The starting design is a 70-residue minibinder of four helices, modelled against ScpB, a subunit of the bacterial SMC-Scp complex.

Target sequence: MKREEYLYAIESILFVSVKPVSIDKIASIIGLDKRSILELLSELENNLKETGINLAFEKNKVRMIPNAKYRRFFEKFIKKKKITLSKNLIEVIGLILKKKRTKDEIDKIRGVNSARVINELLKLGYIEKEFFEGKIYYKVTDKFIETLPEDIRENLESKLFKL

Starting binder: SKRLVKMLQLMDDKELILMLQLYQFFKFERNGYLTEEQEKDKKEVIKELKKREKKMPKEMRIKLKKMYKN

Here is the predicted structure of the unmutated complex.
Amino acid sequence: MKREEYLYAIESILFVSVKPVSIDKIASIIGLDKRSILELLSELENNLKETGINLAFEKNKVRMIPNAKYRRFFEKFIKKKKITLSKNLIEVIGLILKKKRTKDEIDKIRGVNSARVINELLKLGYIEKEFFEGKIYYKVTDKFIETLPEDIRENLESKLFKL
Amino acid sequence: SKRLVKMLQLMDDKELILMLQLYQFFKFERNGYLTEEQEKDKKEVIKELKKREKKMPKEMRIKLKKMYKN
């Protein structure tokens, strides 16, 4: 591999990472010694110096951070929580996004027990219980809906998609 | 998987469209990447929607084609 390709690989790792990444882990994944990774990180840091993205180092870890020079522009976005859901969580959300459903209905459509997924979604505050006509239904919370982009929210309310 | 395919067949058109949009949203939140498993599942949603396209209005078919690209 060319040196530049190692640099781009490291950049990609840092770009997708939600937490600081161990330099030792980067070395293991890339297949280079730690000294070589540190040299590549120093070069990447220099390349990013005048951009909107910088590197932050803490002990044996590194991550991308926004350039503090532009804090007034991105500060409002810092408070917004990013959502990453596993396959099973996406399935349940997809089934109840349009309308509330009981656990039995969810399990029947999914073909598997949903208790663990439902409990995880409850814990995250993305769904909530609703008692209706003697049954427990699950529906998405306003908290979760507020995290969705405008086009999804519009489709939930659109007459074109209402059946 | 066969389980997922059966699940998708039981969902109505609006639910499938919303599920496709959820995958697109999560791709955006992950800086343009879904996991390999999520891409595979998204493909299955698209397959089911394509089977249903002939019963959909022309406007919806055009919108879906655009959504399939993302």

The binder's second helix lies along a largely hydrophobic target surface that includes I90, L97, L148, I152 and L156. Its first helix meets target E91, I109 and R110, and its third reaches target K87. All structures and binding effects here, however plausible, are only predictions. Each step is compared with the reference, the best design so far, and mutations are carried forward only where stated.

Step 1 makes the mutation E36->K at a third-helix position with no lasting target contact. The change is predicted to be affinity-neutral. The lysine finds no partner either, which probably explains why reversing the charge matters so little.

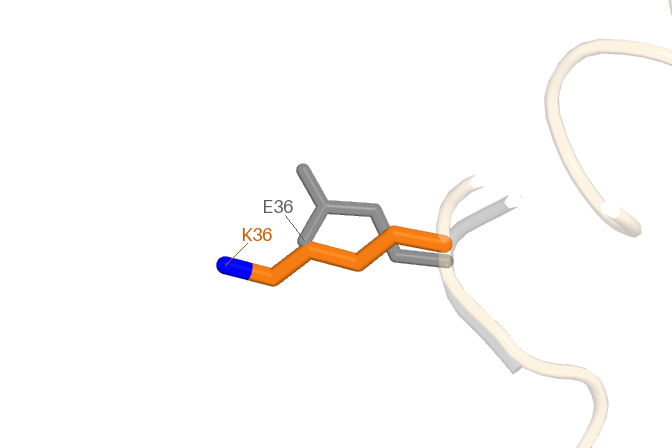
E36->K, with no target residue near enough to draw; close-ups show old side chains in gray, new ones in orange and target residues in blue. Only one of the repeated predictions is pictured each time, with dashes for its possible hydrogen bonds; the discussion ignores those that don't recur across predictions.

Step 2 tests E37->A, removing a glutamate that rests against target K87. Predicted affinity holds steady. Alanine only grazes the lysine, so the original contact seems to contribute little.

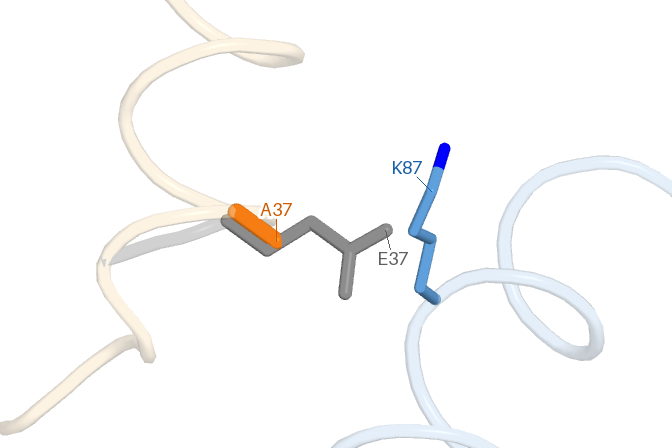
E37->A beside target K87, with the old binder overlaid on the new pose.

Step 3 combines M7->F, M11->R and Y68->W. Binder M7 lies against target E91, L95, I109 and R110, M11 touches target L95, and Y68 has no stable contact. The modelled grip loosens. F7 keeps the same neighbours, R11 only brushes target L95 and I109, and W68 remains free. The pose shifts, and binder L10 loses target I109. A rigid ring or a new charge may disturb this patch, but the effects cannot be separated.

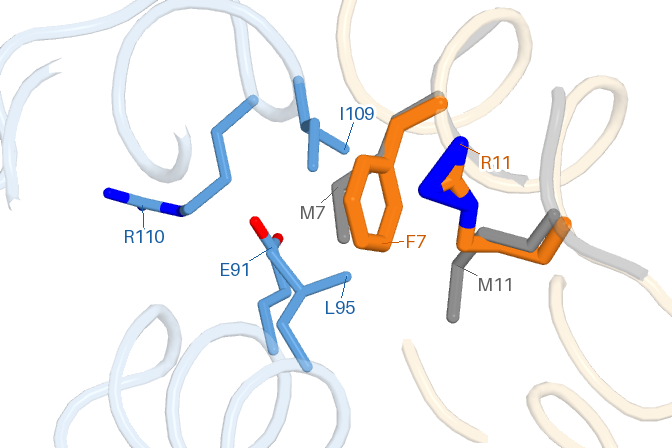
M7->F and M11->R near target E91, L95, I109 and R110, with the old binder overlaid on the new pose.

Step 4 introduces L4->V in the first helix, where leucine makes only glancing contact with target K87 and E91. The mutation is predicted to enhance affinity, and the variant becomes the reference. Valine is just as peripheral, while binder M19 gains target G94 and M7 loses target L95. These small rearrangements do not clearly explain the gain.

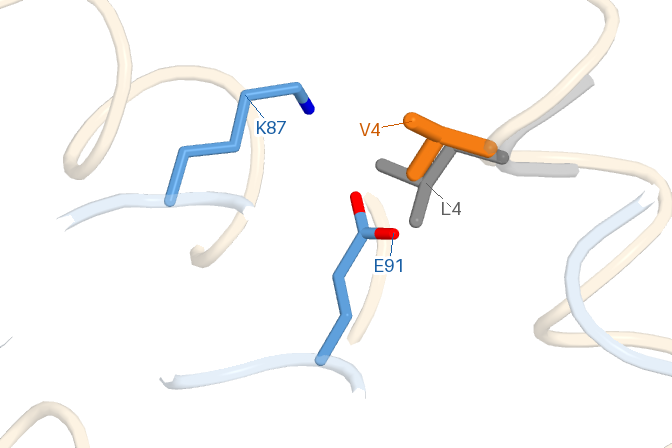
L4->V beside target K87 and E91.

Step 5 pairs F26->A with N31->F. Binder F26 sits against target L85 and I90, while the loop residue N31 has no steady partner in the reference. Computed affinity rises, and both mutations are carried forward. A26 hardly reaches the target, but neighbouring F25 now meets target I83 and L85, and F31 lies against target F15 and V16. Removing one ring may let its neighbour settle, and the new ring covers hydrophobic surface, though this step cannot apportion the credit.

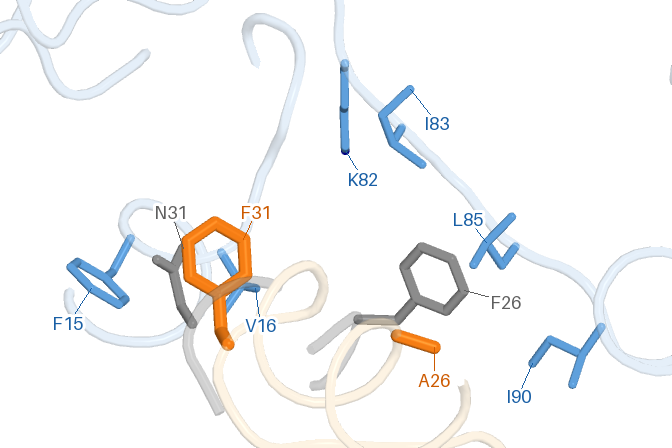
N31->F and F26->A among target F15, V16, I83, L85 and I90.

Step 6 alters the second helix with L18->I and M19->Y. The leucine contacts target L97, N155 and L156, and the methionine lies over target I90, E91 and G94. The predicted grip becomes far looser. I18 trades target N155 for F161, and Y19 loses target G94. Either branching close to the helix backbone or a stiff ring replacing flexible methionine could spoil the fit.

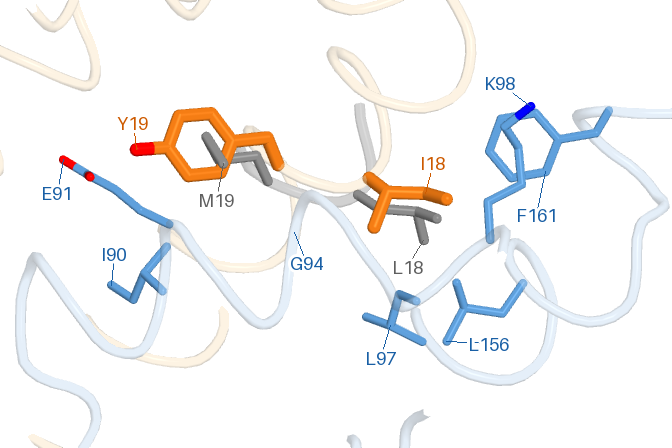
L18->I and M19->Y near target I90, E91, G94, L97 and L156.

Step 7 tries L18->Y at the same site, with Q38->M, which removes a hydrogen bond to the backbone of target L85. The pair is affinity-neutral in the prediction. Y18 contacts target L97, K98 and L156, M38 leans on target K87, and binder K14 loses its hold on target L156. New packing may offset the lost hydrogen bonds.

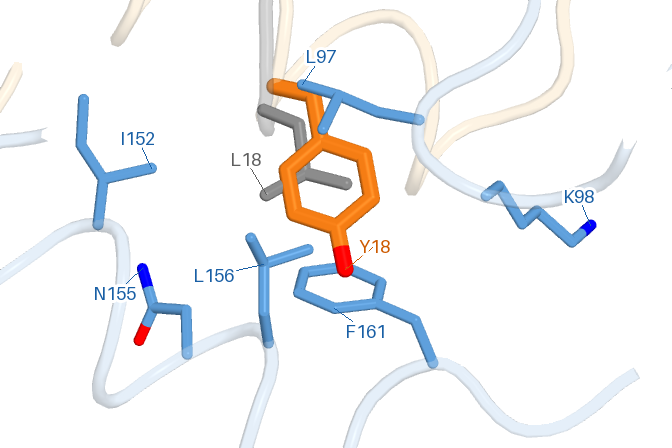
L18->Y among target L97, K98, N155 and L156.

Step 8 brings Q21->E and F31->W. Binder Q21 touches target I152 and hydrogen-bonds to target N155 and the backbone of D151, while F31 covers target F15 and V16. Expected affinity stays about level. E21 keeps I152 and N155 but loses the backbone bond, consistent with a carboxylate's inability to donate one. W31 adds target K82 without evident net benefit.

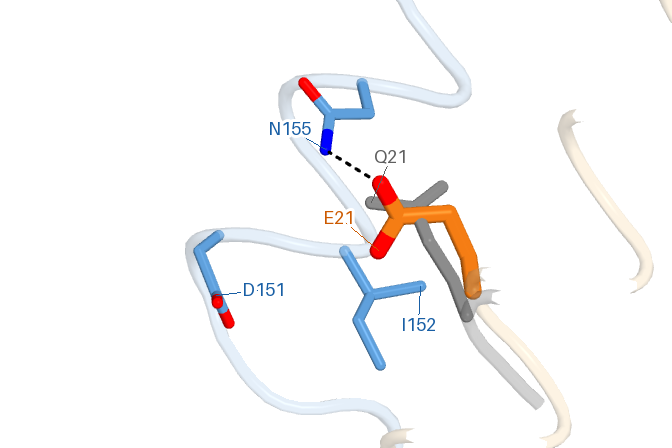
Q21->E beside target D151, I152 and N155.

Step 9 combines E15->D, L18->D and K63->A. Binder E15 touches target K98 and forms a salt bridge with R101, L18 lies by target L97, N155 and L156, and K63 hydrogen-bonds to target N155. The modelled grip is essentially unchanged. D15 keeps the R101 bridge, and A63 touches target F161. D18 pairs with target K98, while binder D12 loses its own bridge to that lysine. The new pairing may help compensate for placing a charge beside hydrophobic residues.

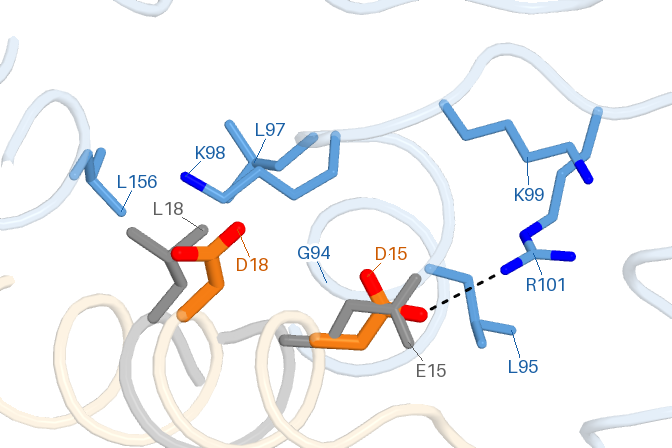
L18->D and E15->D near target L97, K98, R101 and L156.

Step 10 makes E15->F, L18->R and E59->H. The first two replace the partners of target K98 and R101 and of target L97, N155 and L156, whereas E59 only skims target L160. Predicted affinity suffers a large loss. No reliable pose emerges, so new contacts cannot be read. Removing an acid and adding a base near target K98 and R101 plausibly creates repulsion.

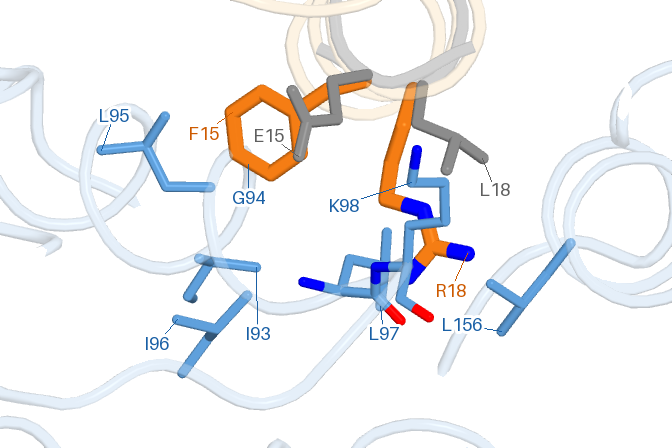
E15->F and L18->R near target L97, K98 and L156, with the variant overlaid on the earlier pose.

Step 11 tests K14->R, E29->A and F31->Y. Binder K14 contacts target K98, L156 and F161 and bonds to the L156 backbone, E29 grazes target I83, and F31 covers target F15 and V16. Computed affinity holds steady. R14 keeps K98 and bonds to target S158 instead, A29 stays marginal, and Y31 makes no lasting contact. These edges of the interface appear accommodating.

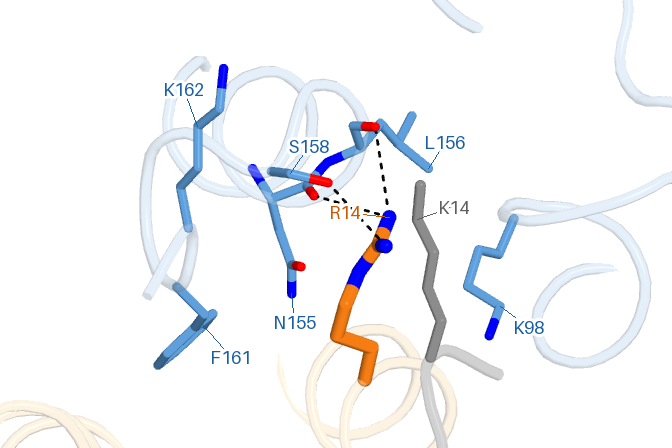
K14->R near target K98, L156, S158 and F161.

Step 12 couples Q24->R, at a position just within reach of target D151, with F31->Y beside target F15 and V16. The predicted grip stays much as it was. R24 forms a salt bridge with D151, and this time Y31 retains both hydrophobic partners and hydrogen-bonds to target K82. Such polar contacts may barely repay the cost of shedding water.

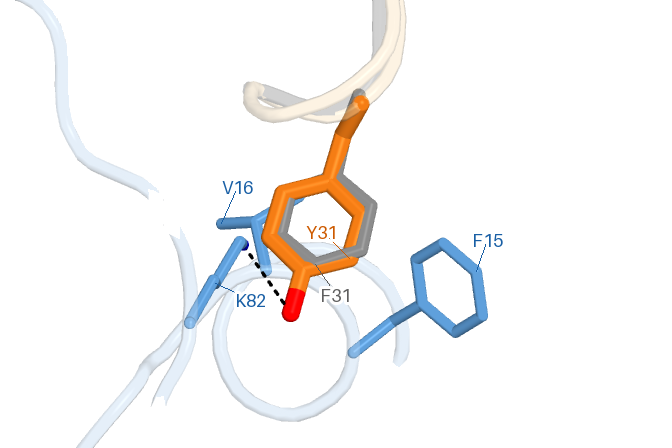
F31->Y beside target F15, V16 and K82.

Step 13 revisits E36->K on the current reference, where the glutamate still has no steady partner. The mutation is again predicted to be affinity-neutral. Lysine likewise stays clear of the target, as expected outside the interface.

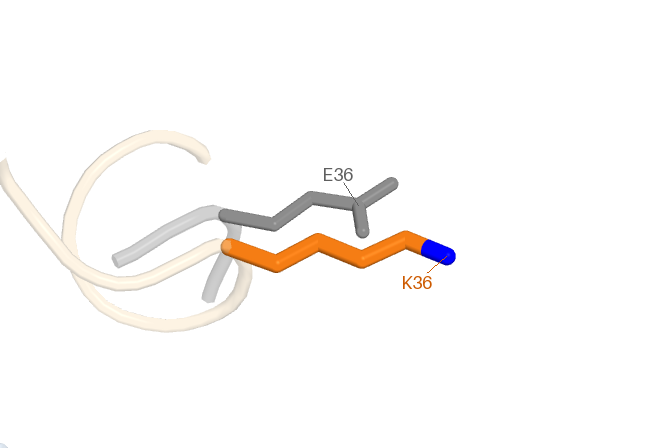
E36->K, with no target residue close enough to show.

Step 14 joins L18->Q, next to target L97, N155 and L156, with E29->R, on the fringe of target I83. Modelled affinity falls. Q18 keeps L97 and L156 and bonds to the backbone of target K98, but binder K14 loses target L156. R29 lies against target K82, where like charges could be unfavourable. Polarity at position 18 is an insufficient explanation, since the variant with aspartate there was tolerated.

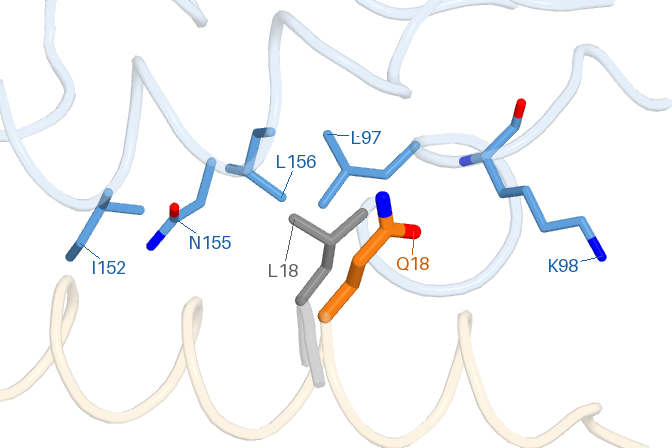
L18->Q among target L97, K98, N155 and L156.

Step 15 makes M7->Y alone, replacing the methionine that lies against target E91, I109 and R110. The grip is predicted to loosen sharply. Tyrosine keeps those neighbours, but binder M19 loses target E91, and Q21 loses its packing against target N155. Together with the phenylalanine variant of step 3, this suggests that the site suits a slender, flexible chain better than a ring.

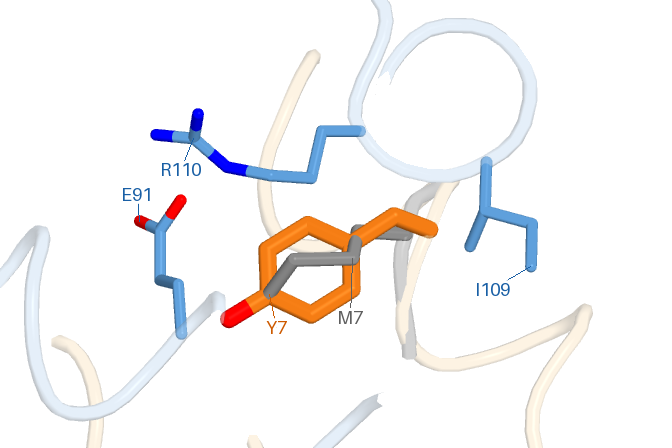
M7->Y against target E91, I109 and R110.

Step 16 combines R30->N, D41->A and K63->L. Binder R30 has no stable contact, D41 bridges to target K87 but sits near the like-charged E91, and K63 hydrogen-bonds to target N155. The combination is predicted to enhance affinity and becomes the reference. N30 remains free, A41 rests on K87, and L63 meets target F161, as binder L18 now does too. Binder K14 moves its backbone bond from target L156 to L160. Relief of repulsion and better burial of F161 are both plausible causes, though neither is isolated.

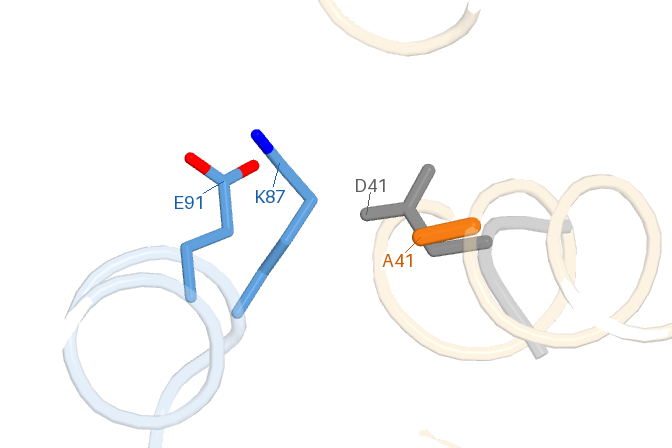
D41->A beside target K87 and E91.

Step 17 introduces L22->W, where leucine nestles among target I90, I93 and L97. Computed affinity drops steeply. Tryptophan reaches target F144 and L148 but gives up L97, and binder F25 loses target L85 and L148. The indole seems too bulky, gaining contacts at its neighbour's expense.

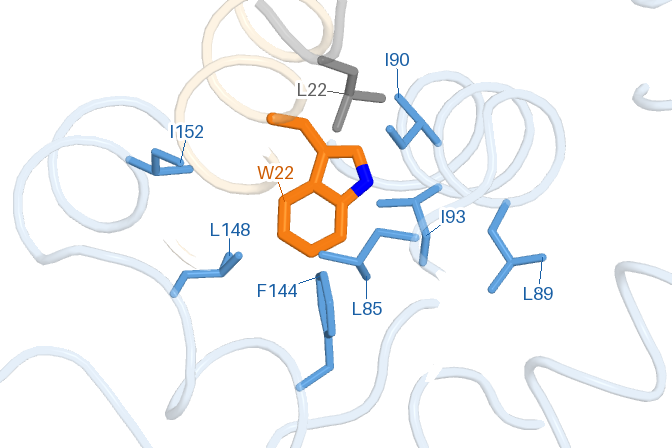
L22->W among target L85, I90, I93, F144 and L148.

Step 18 applies F31->N, exchanging the ring on target F15 and V16 for the original asparagine. The modelled grip is about the same. N31 makes no lasting contact, while binder E37 gains a salt bridge with target K87. The ring appears dispensable here, which hints that F26->A mattered more in step 5, although the background has since changed.

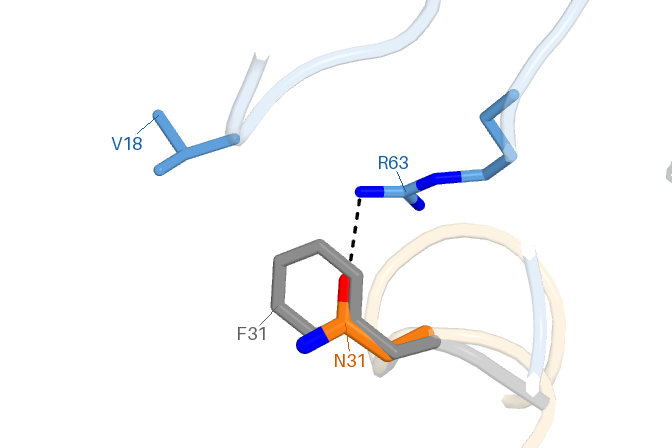
F31->N with target V18 and R63, the old binder overlaid on the new pose.

The best design overall is the reference from step 16, carrying L4->V, F26->A, R30->N, N31->F, D41->A and K63->L. Its interface is confidently modelled, and it is predicted to bind far better than the start.

Final binder: SKRVVKMLQLMDDKELILMLQLYQFAKFENFGYLTEEQEKAKKEVIKELKKREKKMPKEMRILLKKMYKN

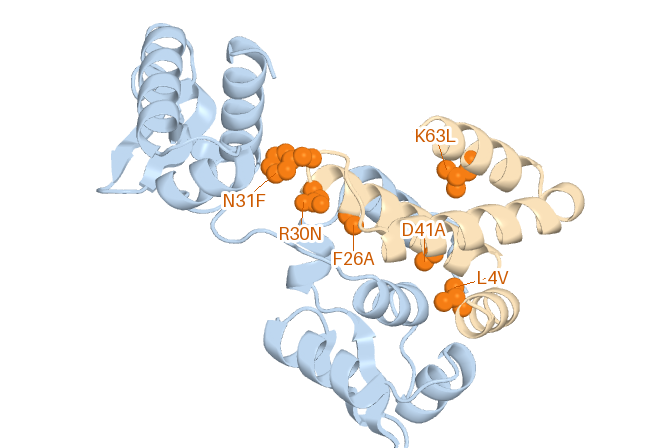
The final complex, with the target in pale blue, the binder in pale orange and side chains that differ from the start as orange spheres.

For this target, the predictions favour a hydrophobic second helix with closely fitted side chains: leucine at binder position 22 against target I90, I93 and L97, and phenylalanine at 25 against target I83, L85, L148 and P149, with a small neighbour at 26. They also favour flexible methionine at 7 and valine at 4. The best design has I17, L18 and L63 around target F161, alanine at 41 near target E91, and acids at 12 and 15 facing target K98 and R101, though none of these is tested alone. Positions 31, 36 and 37 are forgiving, and added salt bridges do not reliably help. The clearest things to avoid are aromatic rings at 7 and tryptophan at 22, followed, on the evidence of combined mutations, by a ring at 19 and a more positive surface opposite target K98 and R101.